The starting design was a 68-residue minibinder that rested two helices against a C_GCAxxG_C_C family protein from Spirochaetota. Every structure and every effect on binding described here was a computational prediction, not a measurement.

Target sequence, possibly one domain of the protein: METDYVGIANGLRAKGYNCAQAVVCAFVDRLSLDELALYKLAEGFGGGMGRPDGLCGAISGGVMVLSSLHSGGNPAESTKLATYALVQELYNRFVEKNGSSVCTTLRGLDTGIELRSCLGCIEDAVIITNEILRREEAR

Starting design: GGMSRRDIREEIRRVRRRLVATIRLLAENIRRVEAKGRITPRERDMIERLIDAIARLRARLRELRAAA

A model of the two together, with the target as the first chain:
């Protein structure tokens, strides 16, 4: 039985979590980290970090998940390039599906054309992140 | 009533800004598709939507300029 991370993220969004918080906190059982700490760390990434050119918060949340689970956590033995490769895959798959990584553009605030709803962005980021994680676990 | 000349000028500016943003977004998506050498049905649908939106914005701009 597979954990319904999309359902969890949707529930968190309904409780007032922003897109970044909803995505990263949906995976809390796998992160071995305190949910309140994740909530606080992710807060600033919501709403495109308040910028018209800001990154989608759902992508930011997925980056936090991938970084937390893949990083070796050891400055003496870098895992940065391997972590960046996973993050690039999340980013590229999201953009290929949705046409942009920019919060305001996804929402259509600049063009008048919504590319993907907020909940859709969360769903996509959760699904892609989970697919990457499952692939890496099976290696 | 109708729009004042001031209102028409402001709407022209707004439509122009949306047109520029939409053209840039189309160009970004075309470049991405070209770089990978394939286009998916979803990407084709998005590019078509952007092209249609540009056409509508250009038509709206012509109407506003004629009314100014």
């Amino acid at each position: 039985m597979e954990t319904d991370y999309v359902g969890i993220a949707n529930g968190l969004r309904a409780k007032g979590y922003n897109c970044a918080q909803a995505v990263v906190c949906a995976f809390v059982d796998r992160l071995s980290l305190d949910e309140l700490a994740l909530y606080k760390l992710a807060e600033g990434f919501g709403g495109g970090m308040g910028r018209p050119d800001g990154l989608c918060g759902a992508i930011s949340g997925g980056v936090m998940v991938l970084s937390s689970l893949h990083s070796g956590g050891n400055p003496a033995e870098s895992t940065k390039l391997a972590t960046y490769a996973l993050v690039q895959e999340l980013y590229n798959r999201f953009v290929e599906k949705n046409g942009s990584s920019v919060c305001t553009t996804l929402r259509g605030l600049d063009t008048g054309i919504e590319l993907r709803s907020c909940l859709g962005c969360i769903e996509d980021a959760v699904i892609i992140t989970n697919e990457i994680l499952r692939r890496e676990e099976a290696r | 009533g109708g729009m004042s000349r001031r209102d028409i000028r402001e709407e022209i500016r707004r439509v122009r800004r949306r047109l520029v943003a939409t053209i840039r977004l189309l160009a970004e998506n075309i470049r991405r598709v070209e770089a990978k050498g394939r286009i998916t049905p979803r990407e084709r649908d998005m590019i078509e939507r952007l092209i249609d939106a540009i056409a509508r914005l250009r038509a709206r701009l012509r109407e506003l300029r004629a009314a100014a």

Along the binder's first helix, Arg18 and Ala21 lay against target loop residues Thr111 and Asp110, respectively, and Leu25 met target Thr105 and Leu115. Binder Asn29 hydrogen-bonded to the backbone of target Gly99, Arg32 touched target Val95 and Gly99, and Lys36 formed a salt bridge with target Glu96.

On the second helix, Arg42 lay against target Lys97, and Glu43 sat near target Glu96. Binder Met46 spanned target Gly99 and Leu115, Arg49 hydrogen-bonded to the backbone of target Glu114, and Ala53 touched target Ile113. Each step was compared with the parent sequence, meaning the best design up to that point.

## Step 1: L25Q, R32Q and A53V

The substitutions L25Q, R32Q and A53V were together strongly disfavored by the calculation. The variant could not be placed reliably on the target, so its contacts were unknown. Polar glutamine may have suited target Leu115 less well than leucine had, or valine may have crowded target Ile113, but no one substitution could be blamed. The starting design remained the parent sequence.

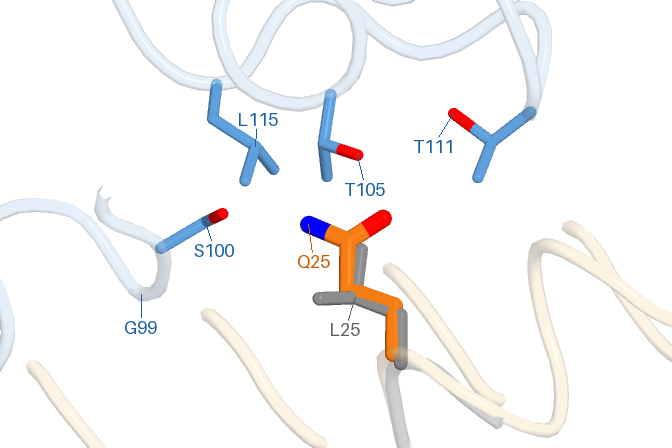
L25Q laid onto the earlier pose near target Thr105 and Leu115, with the old side chain gray, the new one orange and target residues blue. Here and below, any dashes link polar atoms that lie close in one sampled model; the text follows the consensus of the predictions, so the two can differ.

## Step 2: R18Y

With R18Y, predicted binding was much weaker. Binder Arg18 had rested on target Thr111, whereas the tyrosine variant had no dependable binding position. A rigid aromatic ring may have been unable to follow the loop as flexible arginine did. The substitution was dropped.

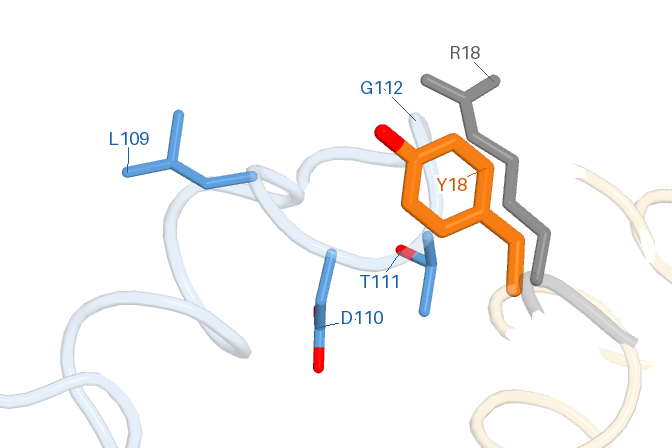
R18Y beside target Leu109, Asp110, Thr111 and Gly112.

## Step 3: A21T

A21T was expected to reduce affinity sharply. The methyl group of binder Ala21 had sat against target Asp110, and with threonine the complex became uncertain. Threonine branches right beside the backbone and favors helices less than alanine, so either crowding or a less stable helix could have been responsible. Alanine stayed.

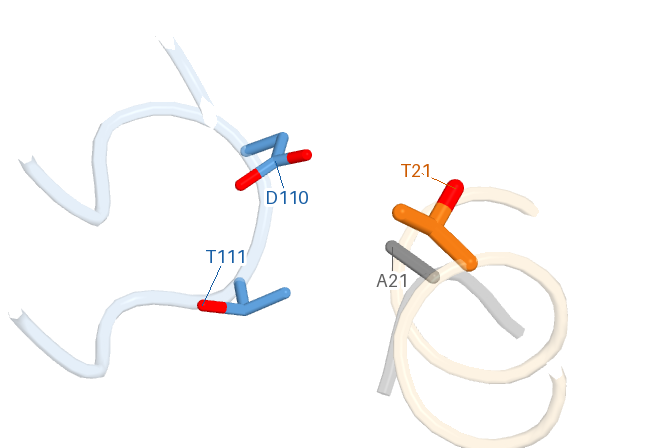
A21T next to target Asp110 and Thr111.

## Step 4: R56G

The calculation favored R56G. Neither arginine nor glycine at this second-helix position kept a steady contact with the target, so the contacts did not explain the gain. Since glycine usually destabilizes helices, the result offered no general rule. R56G was carried into the new parent sequence.

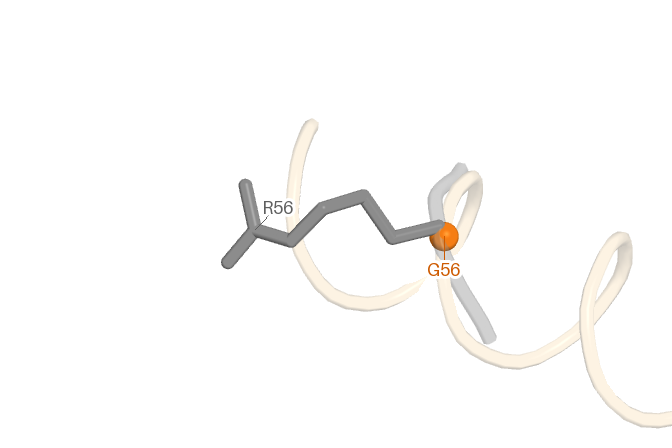
R56G, with no target residue near enough to be drawn.

## Step 5: R18W

R18W weakened predicted binding. Tryptophan kept arginine's contact with target Thr111 and also reached Gly112, while binder Glu43 came to rest against target Glu96. Added contact was therefore no guarantee of improvement. Pressing two acidic side chains together may have been costly, and, as with tyrosine, a bulky ring may have suited the loop poorly. Arg18 was retained.

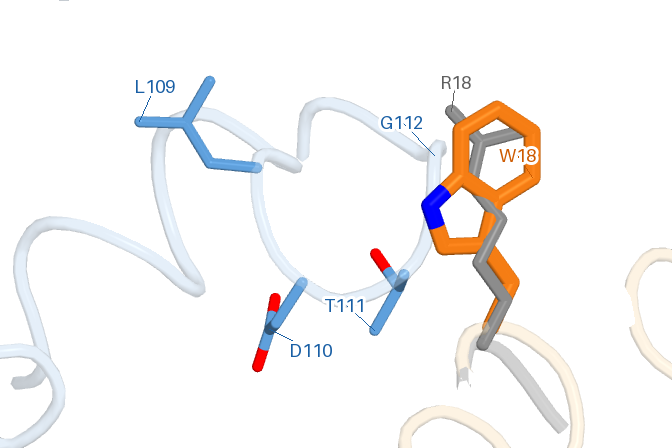
R18W alongside the target stretch from Leu109 to Gly112.

## Step 6: R32M

R32M was disfavored by the calculation. Methionine lay against target Val95 just as arginine had, but a salt bridge that the parent sequence made between binder Arg38 and target Glu96 disappeared. The cost may thus have been indirect and particular to this parent sequence, which was kept.

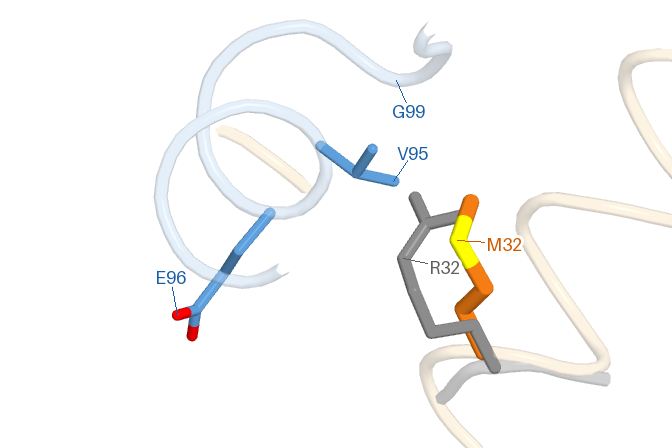
R32M near target Val95, Glu96 and Gly99.

## Step 7: M46T and R49K

Combining M46T with R49K was expected to reduce affinity greatly. In the parent sequence, Met46 had leaned on target Leu115, and Arg49 had only grazed target Ile113 and Glu114. No trustworthy arrangement emerged for the variant. Short, polar threonine may have given up useful hydrophobic packing, though this step did not separate the two substitutions. Neither was kept.

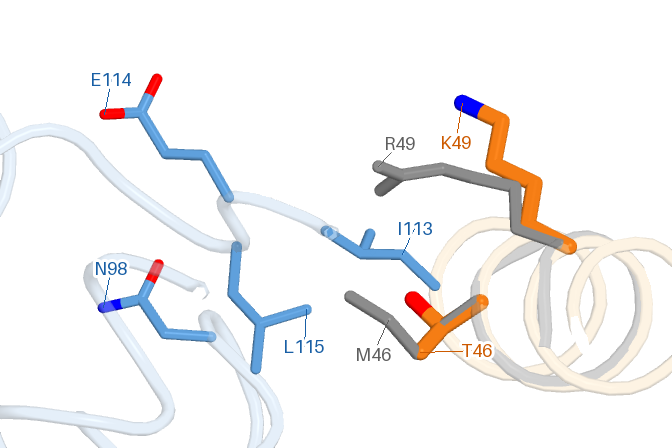
M46T and R49K laid onto the earlier pose, with target Asn98, Ile113, Glu114 and Leu115.

## Step 8: R42S, E43Q and A53G

Predicted binding was stronger with R42S, E43Q and A53G. Where binder Arg42 had lain against target Lys97, serine hydrogen-bonded to that residue's backbone. Neutral Gln43 settled against target Glu96, replacing an acidic neighbor. Gly53 only brushed target Ile113, which alanine had contacted more fully, and binder Thr22 gained a contact with target Thr111.

Relief of like-charge repulsion at both target Lys97 and Glu96 was a plausible reason, although no substitution was tested alone. All three joined R56G in the parent sequence.

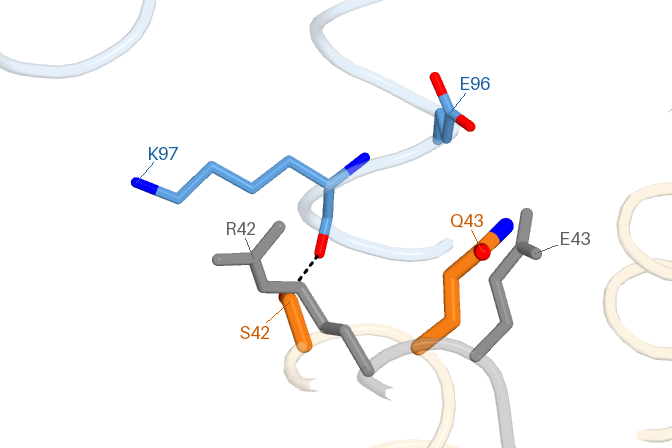
R42S and E43Q beside target Glu96 and Lys97.

## Step 9: M46V

M46V left predicted binding essentially unchanged. Binder Met46 now touched target Gly99, and valine touched both Asn98 and Gly99. Binder Ser42 gained packing against target Lys97, but binder Leu25 lost its contact with target Leu115. These shifts may have offset one another, and the parent sequence kept methionine.

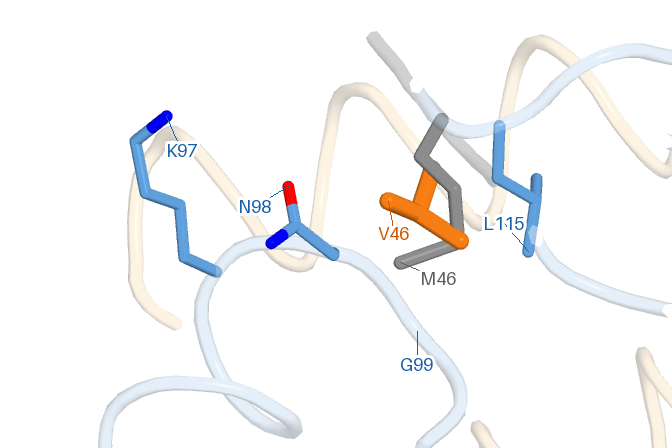
M46V among target Lys97, Asn98, Gly99 and Leu115.

## Step 10: L25R and R32D

The calculation heavily disfavored the pair L25R and R32D. Binder Leu25 had nestled against target Thr105 and Leu115, and Arg32 against target Val95, but the variant found no well-defined position. Both substitutions brought new charges toward largely nonpolar surface, where shedding water would probably be costly. Aspartate might also have repelled target Glu96. The pair was discarded.

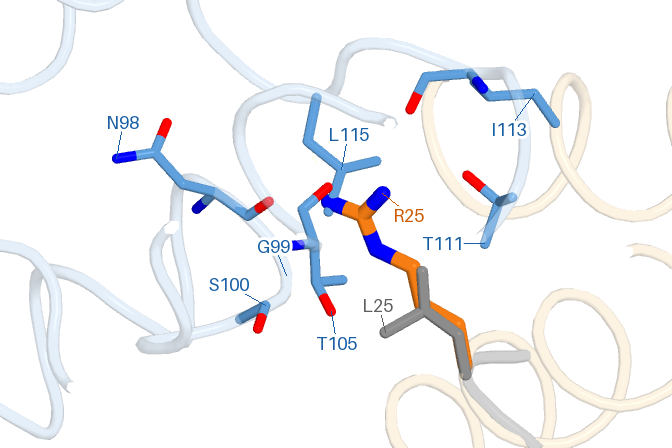
L25R laid onto the earlier pose, with target residues including Thr105, Ile113 and Leu115.

## Step 11: R49K

R49K was expected to make little difference to affinity. Lysine preserved arginine's hydrogen bond to the backbone of target Glu114 and also lay against Ile113, so either long, basic donor seemed adequate. This pointed to M46T as the likelier problem in step 7, although the parent sequence had changed since then. Arg49 remained.

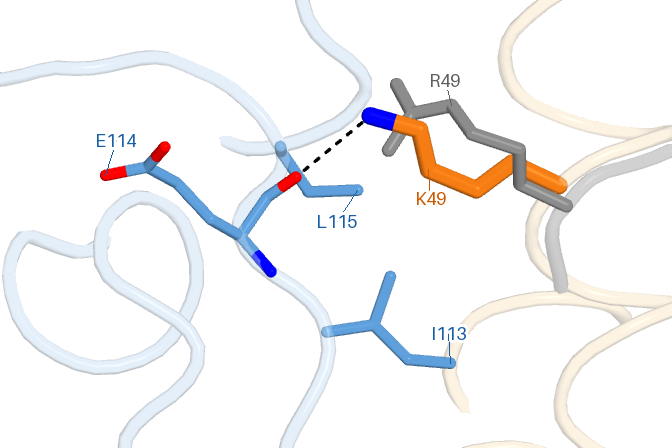
R49K next to target Ile113, Glu114 and Leu115.

## Step 12: R18T, T22F and R49I

With R18T, T22F and R49I, predicted binding became far weaker. Binder Arg18 and Thr22 had both touched target Thr111, and Arg49 had bonded to the backbone of target Glu114. The variant's placement was too uncertain to assign contacts. An isoleucine side chain cannot donate that hydrogen bond, and phenylalanine may have crowded the loop, but the individual effects were unresolved. None was carried forward.

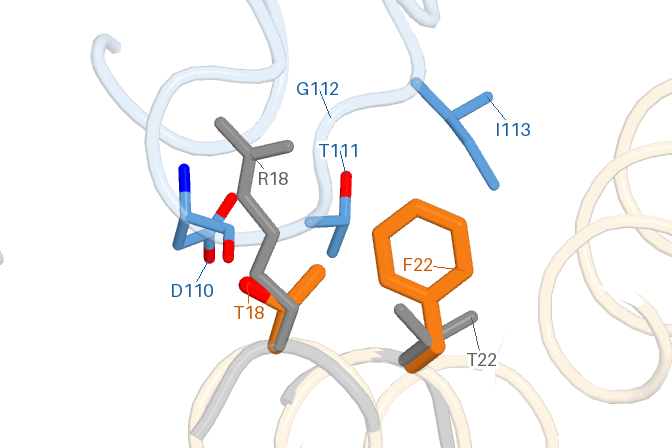
T22F and R18T laid onto the earlier pose beside target Asp110 through Ile113.

## Step 13: R18H, T22M and K36W

R18H, T22M and K36W were, as a set, strongly disfavored by the calculation. They altered two binder residues resting on target Thr111 and removed the lysine that paired with target Glu96, and no reliable complex resulted. Losing the salt bridge and enlarging residue 22 were both plausible causes. The parent sequence stood.

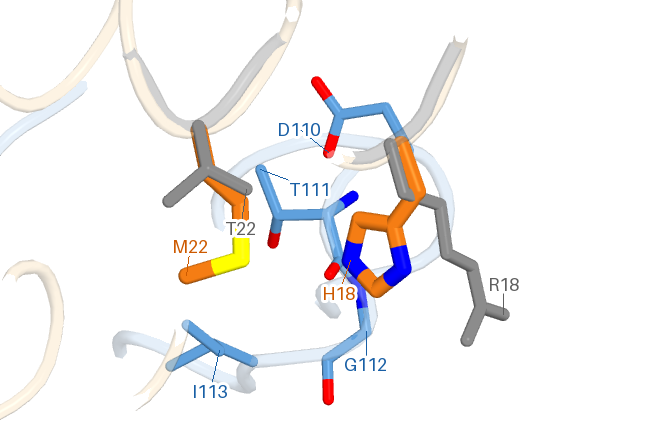
R18H and T22M overlaid on the earlier pose near target Asp110, Thr111, Gly112 and Ile113.

## Step 14: R18H, M46I and G56R

The calculation neither favored nor disfavored the combination of R18H, M46I and G56R. Histidine kept the contact with target Thr111 and added Asp110, while isoleucine kept target Gly99 and added Asn98. The restored Arg56 still had no steady partner on the target. Elsewhere, binder Thr40 and Ser42 gained packing against target Glu96 and Lys97, respectively.

Histidine's acceptance here suggested that it had not caused the result of step 13 by itself, although gains and losses could have cancelled in this set. The parent sequence was unchanged.

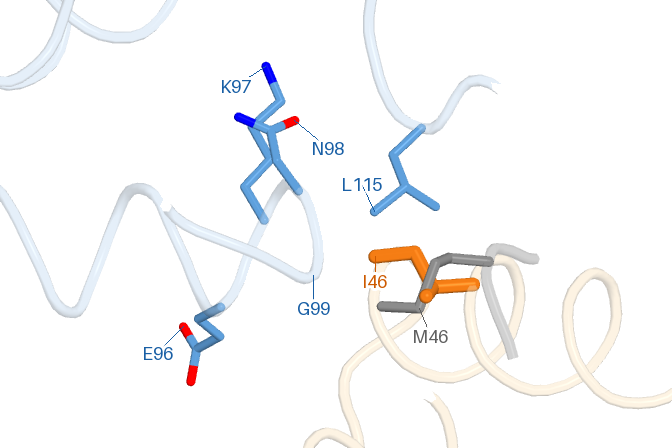
M46I with target Glu96 through Gly99 and Leu115.

## Step 15: M46V and L57H

Together, M46V and L57H were expected to enhance affinity. Binder Leu57 had scarcely reached target Thr111, whereas histidine hydrogen-bonded to its backbone. Binder Ala21 also gained contact with target Thr111, and binder Thr22 with target Ile113. The shifts of step 9 recurred: Val46 touched target Asn98 as well as Gly99, Ser42 packed against target Lys97, and Leu25 lost target Leu115.

Because M46V alone had been neutral in the same parent sequence, the gain appeared to come from L57H, at least alongside valine, perhaps because its hydrogen bond anchored the helix to the loop. Both substitutions were carried forward.

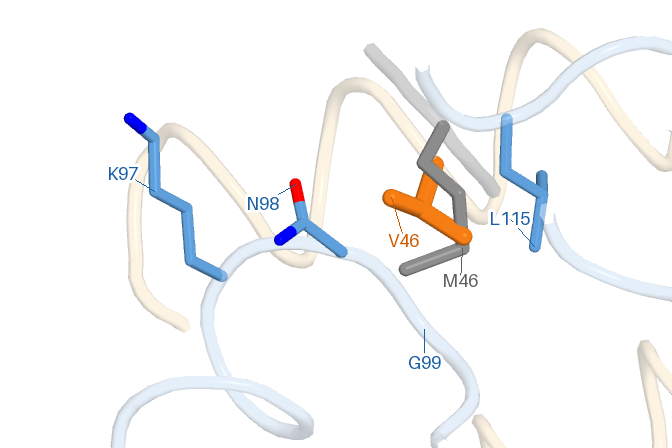
M46V beside target Lys97, Asn98, Gly99 and Leu115.

## Step 16: R32M

In this parent sequence, R32M left predicted binding about the same. Methionine again took over arginine's contact with target Val95, but unlike in step 6, no salt bridge was lost elsewhere. The effect of this substitution seemed to depend on the surrounding sequence. Arg32 was kept.

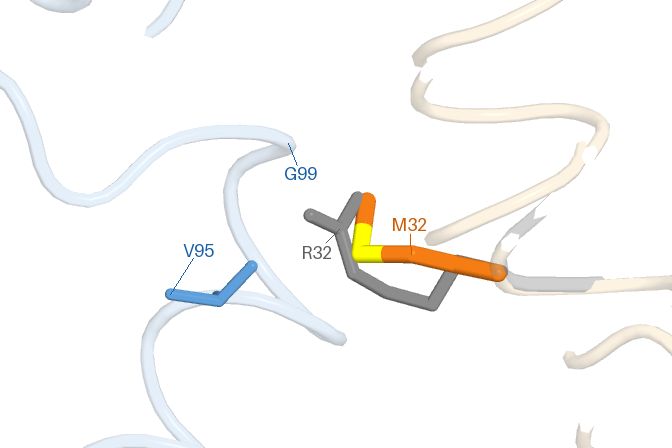
R32M next to target Val95 and Gly99.

## The resulting design

The best design overall came from step 15 and carried R42S, E43Q, M46V, A53G, R56G and L57H. Its predicted binding was far stronger than that of the starting design, and its interface was modelled with confidence.

Final sequence: GGMSRRDIREEIRRVRRRLVATIRLLAENIRRVEAKGRITPSQRDVIERLIDGIAGHRARLRELRAAA

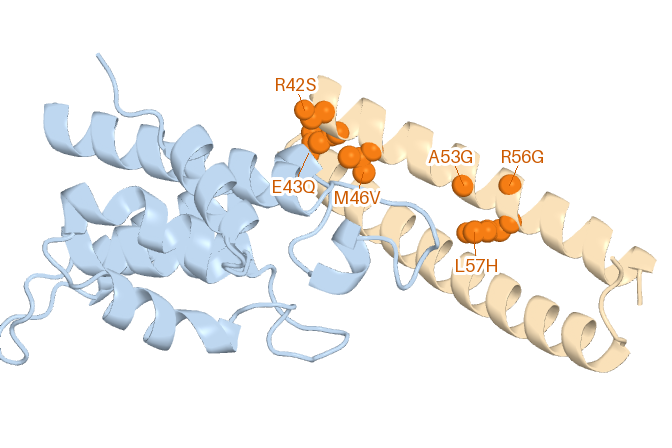
The whole final complex, with the target pale blue, the binder pale orange and side chains that differ from the start as orange spheres.

## What the target wanted from a binder

Along the target loop from Asp110 to Leu115, the predictions favored close packing and hydrogen bonds to the backbone. In the final design, binder Thr22 and His57 bonded to the backbone of target Thr111, and binder Arg49 to that of target Glu114 and Leu115. Position 49 suited a long donor, either arginine or lysine. Small alanine was preferred at position 21, and arginine was preferred to large aromatics at 18.

Around target Val95 to Gly99, the predictions favored complementary charge and neutral polar groups. Binder Lys36 paired with target Glu96, while Ser42 and Gln43 avoided like-charge pairs. Binder Asn29, never varied, bonded to the backbone of target Gly99. Position 32 covered target Val95 with a long side chain, arginine being more dependable than methionine. Between the two regions, the favored designs held hydrophobic residues, with Leu25 against target Thr105 and methionine or valine at position 46, where isoleucine also appeared tolerable.

The predictions argued against tyrosine or tryptophan at binder position 18 and threonine at 21. Less certainly, because these came only in combinations, they also argued against polar or charged residues at 25, bulky ones at 22, threonine at 46, aspartate at 32, and removing either the charge at 36 or the hydrogen-bond donor at 49.